The binder covered a surface of pyridoxamine 5'-phosphate oxidase from Heliobacterium where strands, helices and loops meet. Nonpolar side chains and accessible backbone groups lined this patch, with charged residues around it.

Target sequence: MKEAIEFLNAHKTGCFATVENGKPRVRPWAFMLEDGGKFWFCTANNKDVYRQLKENPHMEFTSWEVFTIFRISGEVKFSQDIEMKKKILEENPGLKSLYGANDPVFEIFYLEHGNISFAGKTYEF

Starting minibinder, 67 residues: MSEELRKKIGQSLRIALAHRMSDNEEPYTEKNFEKGLKSFRKTAREVFGGEAKELGDEDLLEMLSKN

Predicted structure:
Amino acid sequence: MKEAIEFLNAHKTGCFATVENGKPRVRPWAFMLEDGGKFWFCTANNKDVYRQLKENPHMEFTSWEVFTIFRISGEVKFSQDIEMKKKILEENPGLKSLYGANDPVFEIFYLEHGNISFAGKTYEF
Amino acid sequence: MSEELRKKIGQSLRIALAHRMSDNEEPYTEKNFEKGLKSFRKTAREVFGGEAKELGDEDLLEMLSKN
Repeated sequence: MKEAIEFLNAHKTGCFATVENGKPRVRPWAFMLEDGGKFWFCTANNKDVYRQLKENPHMEFTSWEVFTIFRISGEVKFSQDIEMKKKILEENPGLKSLYGANDPVFEIFYLEHGNISFAGKTYEF
Repeated sequence: MSEELRKKIGQSLRIALAHRMSDNEEPYTEKNFEKGLKSFRKTAREVFGGEAKELGDEDLLEMLSKN
């Protein structure tokens, strides 16, 4: 598990899958941070991702480097935690060009339970 | 600039790129490409300051082309 999280923090960009009307949707996306067993992501509430996750909270994110693949999946929960919004922006400062912590459009969400696949092993959390 | 700073800038820019482009369906044109590069150059300078001002278009393209 520790090695999987270290990989994810070094390779935060990848592909993010959601469900829309029973069909898969996927686009480029990024992982934000892990804190206290929660895996955090963000969106804007005017994006398709936001609408799709509100209708169906199931997601999967994958990132990779050459032959190494990371996957994480589960059901997301949204949060209004302003301190976590600030932490996400400080740890991912390129996003400051898109969002401020108090922007009404800026939404954060997390996985608290799910599955990770990394280096031939699967972890349930 | 140091290799550590270069990696940090690159990841930060790729994170911003992923979120900007997730719903973007603008057609490729030379004008749109140039606007994109200008925007990411500005982002790098605003976030990382001094040493990021030394980044040229080739540096930015290399950083943004990674997965």

All structures and binding effects here were computed, and it would take experiments to confirm them.

In the starting model, the binder's first helix lay across target P28, W29 and A30 and the helical stretch from G94 to L98. The following binder loop reached target R27, K47 and D48, and the second helix met target P93 and S97. Each mutant was built on and compared with the reference, the best design up to that point.

## Mutant 1

I15Y/R20H/D23E was predicted to destabilize the complex severely. In the first helix, I15 had nestled among target K12, A30, N92 and L95, while R20 hydrogen-bonded to target S97. Loop residue D23 had formed a salt bridge with target K47. The mutant could not be placed reliably, so its contacts were unknown. Tyrosine may have been too bulky for the isoleucine's site, but the other changes could also have contributed.

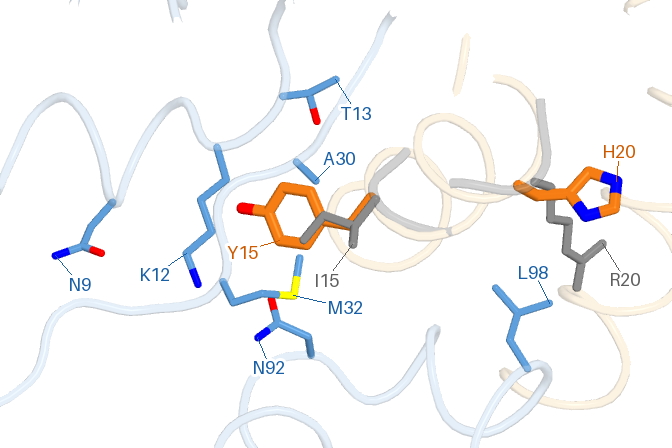
I15Y and R20H, with old side chains in gray, new ones in orange and target residues including K12, A30, N92 and L98 in blue. In every panel, a dashed line is a polar contact in that particular model; the discussion ignores those that don't recur across predictions.

## Mutant 2

S12Q/H19Q/S39K/L61K was expected to be a stronger binder. In the first helix, Q12 kept the serine's hydrogen bond to the target G94 backbone and also reached N92 and P93. Binder Q19 stayed against target W29, A30 and L95 while adding hydrogen bonds to the A30 and C42 backbone. A flexible amide that both donates and accepts hydrogen bonds plausibly suited that exposed main chain, although no change was tested alone. K39 in the second helix only grazed target S97, and K61 in the third had no lasting contact. This mutant became the reference.

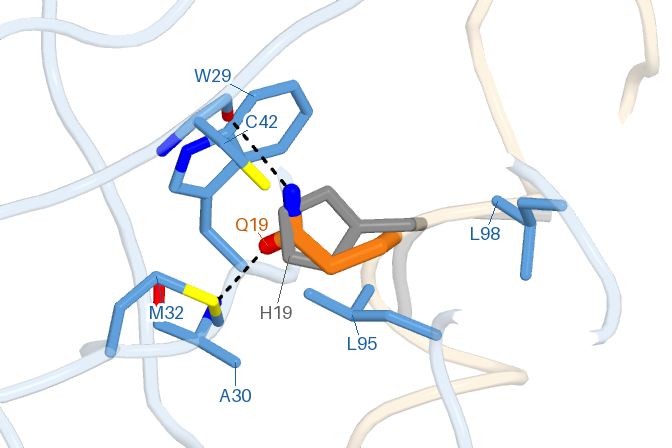
H19Q among target W29, A30, M32, C42 and L95.

## Mutant 3

Predicted affinity decreased with R20L/D23N/F48V. Binder L20 still leaned on target L98, but the backbone hydrogen bond from this position to target K47 disappeared. Neutralizing binder D23 removed its salt bridge, which in this reference went to target R25. In the second helix, V48 lost the phenylalanine's faint contact with target P93. The missing polar links offered a likely explanation.

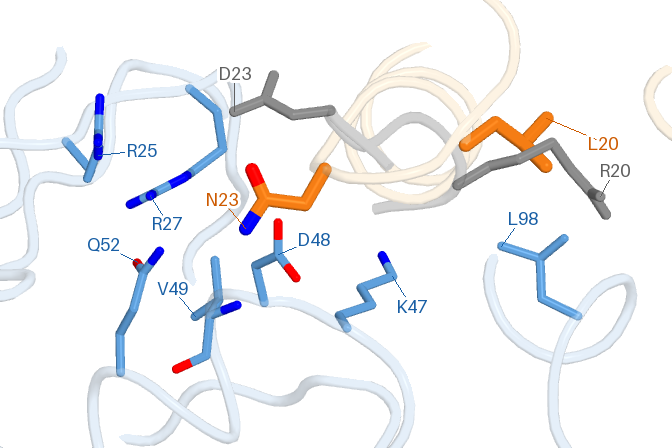
D23N and R20L near target R25, R27, K47, D48 and L98.

## Mutant 4

Q11E/A16W/Q19V, all in the first helix, was expected to hurt binding. E11 lost the glutamine's hydrogen bond to the target N9 backbone, and W16 traded the alanine's contact with target G94 for S97 and L98. V19 touched target L95 and L98 but made none of the glutamine's hydrogen bonds. Valine was probably too short to reach the target's strands.

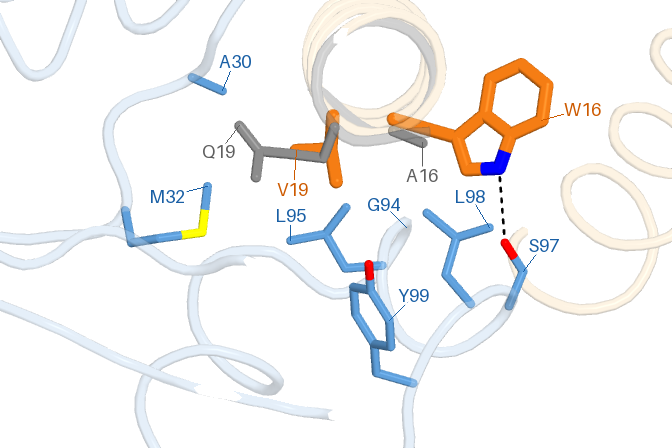
Q19V and A16W beside target A30, G94, L95, S97 and L98.

## Mutant 5

Q11E/A18K/D23E was expected to be a weaker binder. E11 again lacked the hydrogen bond to target N9. Further along the helix, A18 had rested against target P28 and W29, whereas lysine met T13 and P28, perhaps for lack of room beside the tryptophan. Binder E23 kept its negative charge but lay against target W29 instead of pairing with R25.

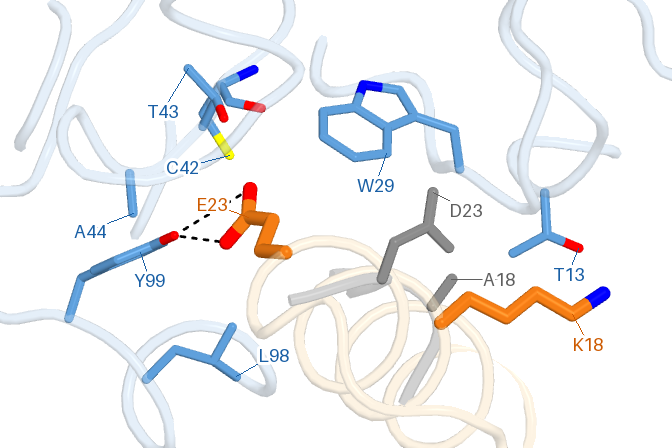
D23E and A18K with target residues including T13 and W29, the old binder superimposed on the new pose.

## Mutant 6

G10L/N24D/E25S was predicted to stabilize the complex. In the loop, S25 removed a negative charge near target D48, though it loosened contact with N46 and K47. Binder D24, however, replaced a hydrogen bond to that same aspartate with a new like-charge approach. Position 10 in the first helix had no persistent contact either way. The contacts did not clearly explain the gain. All three changes were carried forward.

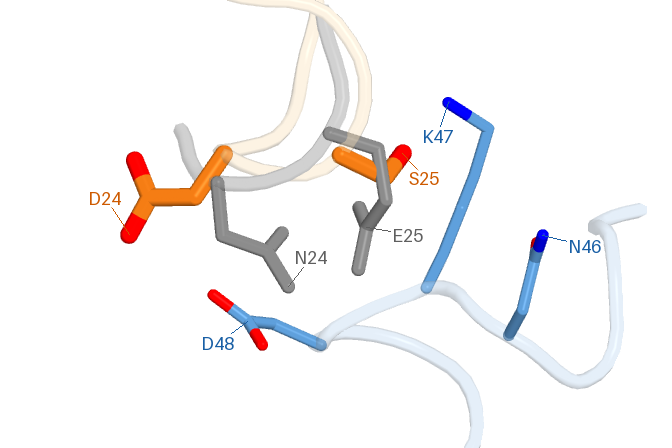
N24D and E25S next to target N46, K47 and D48.

## Mutant 7

Predicted affinity fell sharply with Q12M/Y28A/K39R. M12 touched target P93 and G94 but lost the hydrogen bond to the G94 backbone, suggesting that a polar tip mattered there. Binder R39 gained a hydrogen bond to the target S97 backbone as binder R20 lost its own. Loop position 28 stayed off the interface, so any cost of removing its ring may have come through the binder's fold.

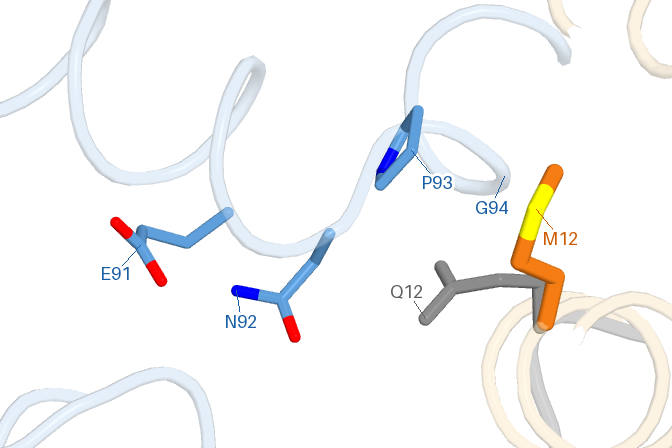
Q12M against target E91, N92, P93 and G94.

## Mutant 8

A16R/D24Y/S25A was expected to hurt binding greatly. R16 left the alanine's place on target G94 to engage S97 and L98. Meanwhile, binder R20 lost its bond to target S97, and binder T43 came away from target K96 and S97. The long arginine seemed to displace existing contacts along this helix. In the loop, Y24 lay against target R27, and A25 had no regular partner.

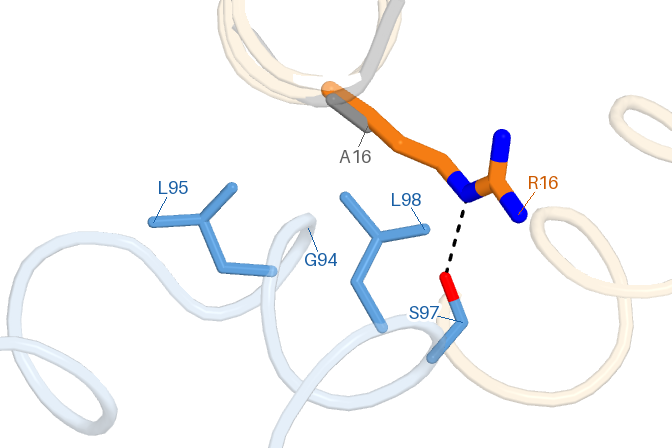
A16R beside target G94, L95, S97 and L98.

## Mutant 9

Q12E/A16Y/D24N/T43I was expected to be a much weaker binder. E12 and I43 kept their predecessors' contacts, and N24 only brushed target D48. Binder Y16 spread over target G94, S97 and L98, while the hydrogen bonds from binder Q11 and R20 to the target backbone vanished. Crowding at position 16 was again a plausible contributor.

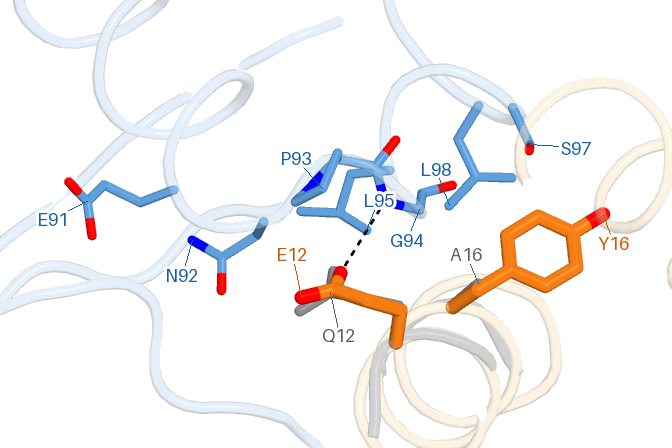
Q12E and A16Y along target N92, P93, G94, S97 and L98.

## Mutant 10

Q11L/D23E/S25Q was predicted to destabilize the complex. The loop gained a salt bridge from E23 to target R25 and a hydrogen bond from Q25 to the target N46 backbone. The leucine side chain at position 11, however, could not replace the glutamine's bond to target N9. That loss may have outweighed the additions, since polar contacts on a flexible loop often contribute little.

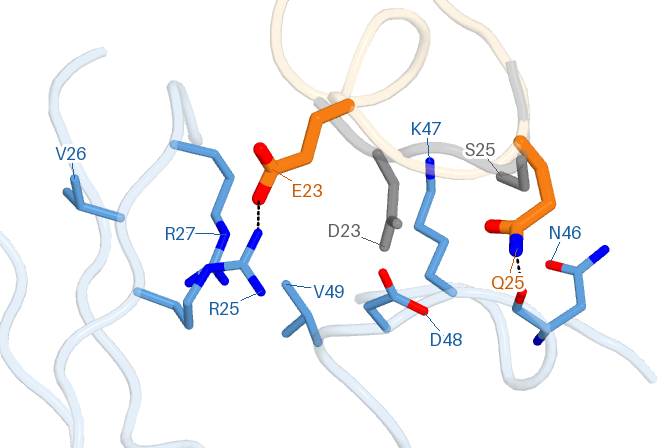
D23E and S25Q near target R25, N46, K47 and D48.

## Mutant 11

With A16F/S25V/K39R, predicted affinity decreased. F16 touched target G94 and L98, V25 settled against target N46 and K47, and R39 bonded to the target S97 backbone. Binder R20 again lost its bond to that backbone, and binder T43 lost target K96. Either the ring at 16 or competition from R39 could have disturbed them.

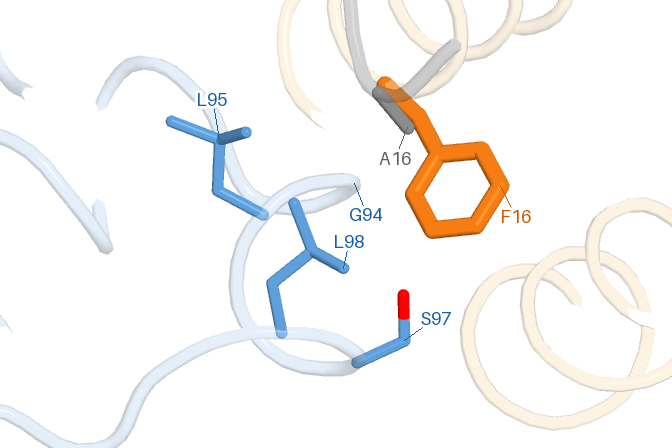
A16F with target G94, L95, S97 and L98.

## Mutant 12

Q12E/A16Y/K39V was expected to hurt binding. E12 preserved the glutamine's contacts and V39 rested on target S97, but Y16 exchanged target G94 for S97 and L98. Binder T43 switched from packing against target S97 to hydrogen-bonding with it. Binder R20 lost its bond to the S97 backbone, reinforcing the suspicion that bulk at 16 interfered with the arginine one helical turn away.

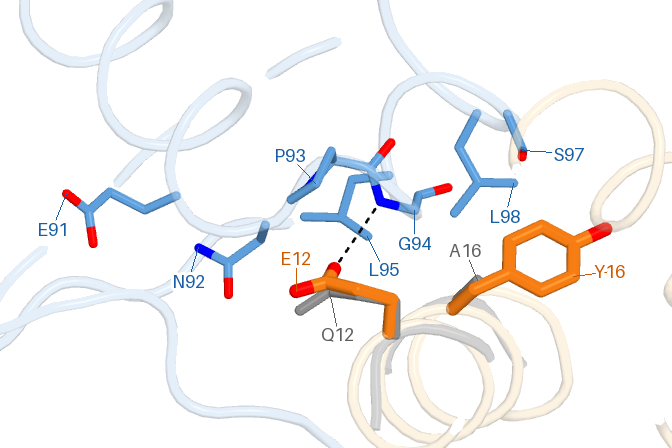
Q12E and A16Y facing target P93, G94, S97 and L98.

## Mutant 13

Predicted affinity increased with E26K/Y28F/N32S. None of these positions, in the loop and second helix, held a contact with the target before or after. Elsewhere, binder M21 gained target P28, and binder Q19 shifted from target W29 and A30 toward L98 and Y99. The benefit was presumably indirect, perhaps through the shape or charge of the loop. This mutant became the reference.

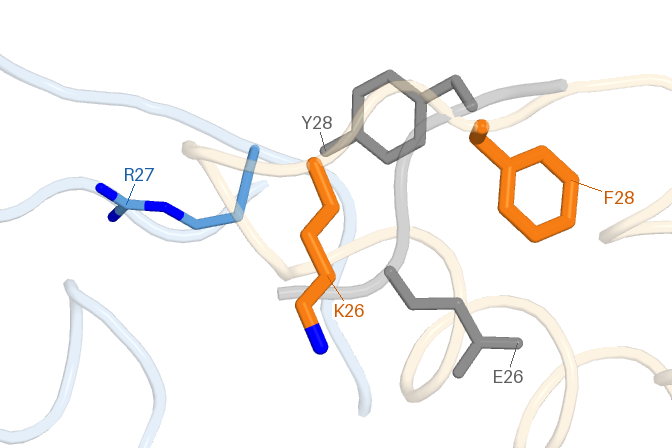
Y28F and E26K shown with target R27.

## Mutant 14

Q11R/D24N/S25E/G36A was expected to be a weaker binder. In the new reference, D24 formed salt bridges with target R25 and R27 and a hydrogen bond with Q52, and neutral N24 kept none of them. Binder E25 replaced a backbone hydrogen bond to target D48 with a like-charge approach. R11 retained the bond to target N9, and A36 in the second helix stayed off the interface, so loop electrostatics seemed the likeliest cause.

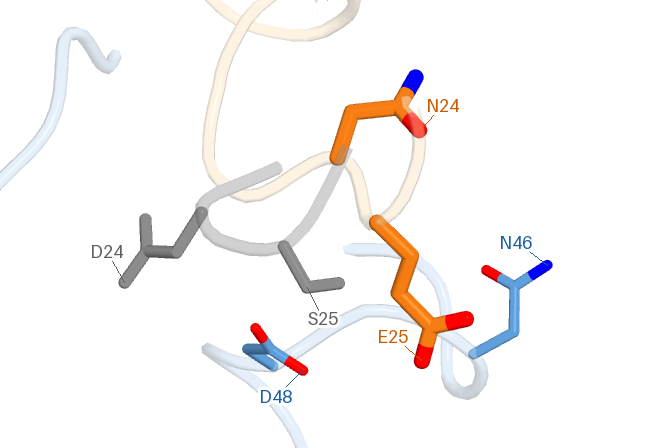
D24N and S25E near target N46 and D48, with the old binder overlaid on the new pose.

## Mutant 15

Q19K/F40Y/F48M was predicted to destabilize the complex markedly. K19 still bonded to the target C42 backbone but lost the bonds to K47 and Y99. It also put a charge against target L95 and L98, where shedding water was probably costly. In the second helix, Y40 lost the phenylalanine's contact with target G94, and position 48 remained unengaged.

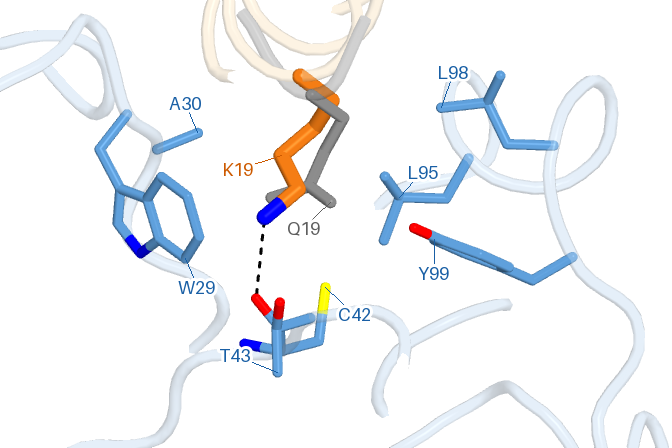
Q19K among target C42, L95, L98 and Y99.

## Mutant 16

A18L/M21K/T43L brought a large decrease in predicted affinity. L18, like the earlier lysine, met target T13 and P28 rather than W29. Binder K21 gave up the methionine's nonpolar contact with target P28 and made a backbone hydrogen bond to K47. Binder L43 shifted from target K96 toward G94, and binder R20 lost its bond to target S97. The larger residues at 18 and 43 may have spoiled the seating of both helices.

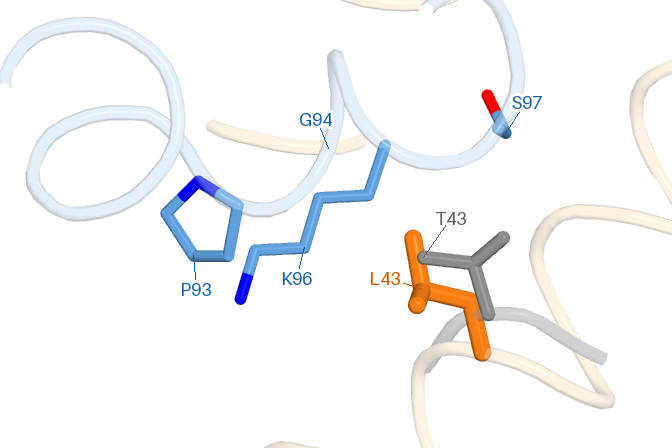
T43L against target P93, G94, K96 and S97.

## Mutant 17

S22G/R41L/F48Y was expected to help binding. At the start of the loop, G22 lost the serine's contact with target W29 but bonded to K47 through its backbone. In the second helix, L41 stayed clear of the target and Y48 only skimmed target P93. Binder A18 gained target T13, and binder Q19 returned from target L98 and Y99 to W29 and A30. Glycine may have eased the turn out of the first helix, though the contacts left the cause open. All three changes entered the reference.

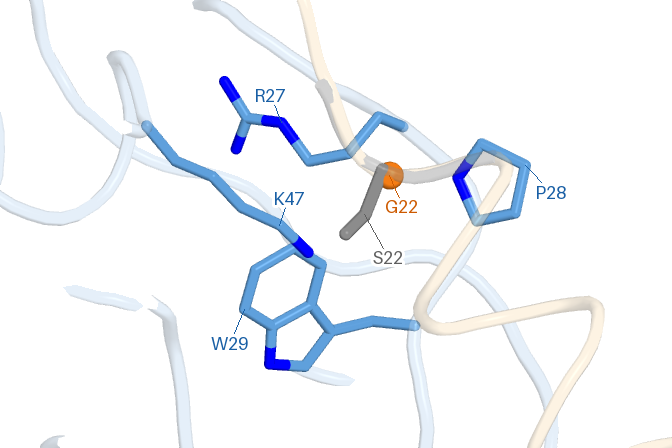
S22G beside target R27, P28, W29 and K47.

## Mutant 18

E3K/Q19M/T43V/K53L left predicted affinity essentially unchanged. M19 filled the glutamine's site among target W29, A30, C42 and L95 without the bonds to the A30 and C42 backbone. V43 likewise stayed against target K96 and S97 without the threonine's hydrogen bond. Binder A16 regained target G94, while positions 3 and 53 lay off the interface. Well-fitted nonpolar packing may have offset the lost bonds. The reference was retained.

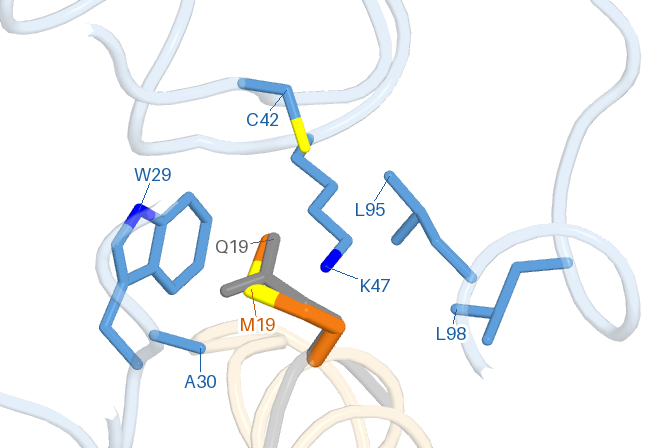
Q19M surrounded by target W29, A30, C42 and L95.

## The resulting design

Mutant 17 was the best design overall and was predicted to bind far more strongly than the start, with a confidently modelled interface. It combined S12Q/H19Q/S39K/L61K, G10L/N24D/E25S, E26K/Y28F/N32S and S22G/R41L/F48Y.

Final sequence: MSEELRKKILQQLRIALAQRMGDDSKPFTEKSFEKGLKKFLKTAREVYGGEAKELGDEDLKEMLSKN

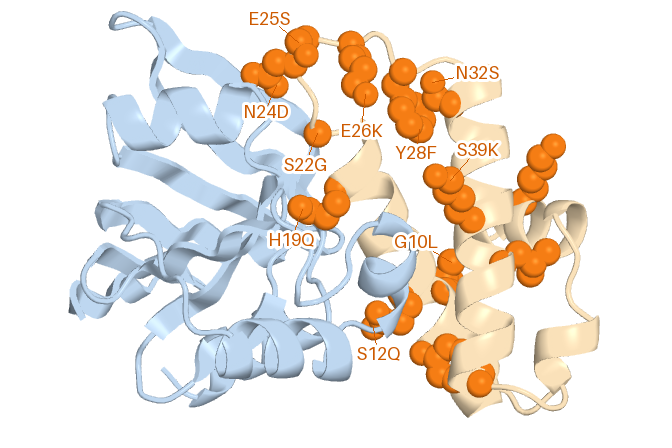
The whole final complex, with the target in pale blue, the binder in pale orange and side chains that differ from the start as orange spheres.

## What the target wants

Because changes always came in groups, these preferences remained inferences. The predictions favored a first helix that hydrogen-bonded to the target's backbone: binder Q11 to target N9, Q12 to target G94, Q19 to target A30 and C42, and R20 to target S97. Binder I15 and M21 supplied nonpolar packing, with small alanines at 16 and 18. Position 19 appeared to suit a long, uncharged side chain such as glutamine or methionine.

In the binder's loop, the favored pattern was glycine at 22, aspartate at 24 toward target R25 and R27, and a small neutral residue at 25 near target D48. In the second helix, F40, T43 and V47 covered the target's P93 to S97 stretch, with valine apparently tolerated at 43.

The predictions disfavored mutants with bulk at binder positions 16 or 18, tyrosine at 15, valine or lysine at 19, or leucine or isoleucine at 43, as well as those that gave up the hydrogen bonds at 11, 12 or 20. New contacts from larger side chains repeatedly failed to raise predicted affinity when existing ones were lost alongside them.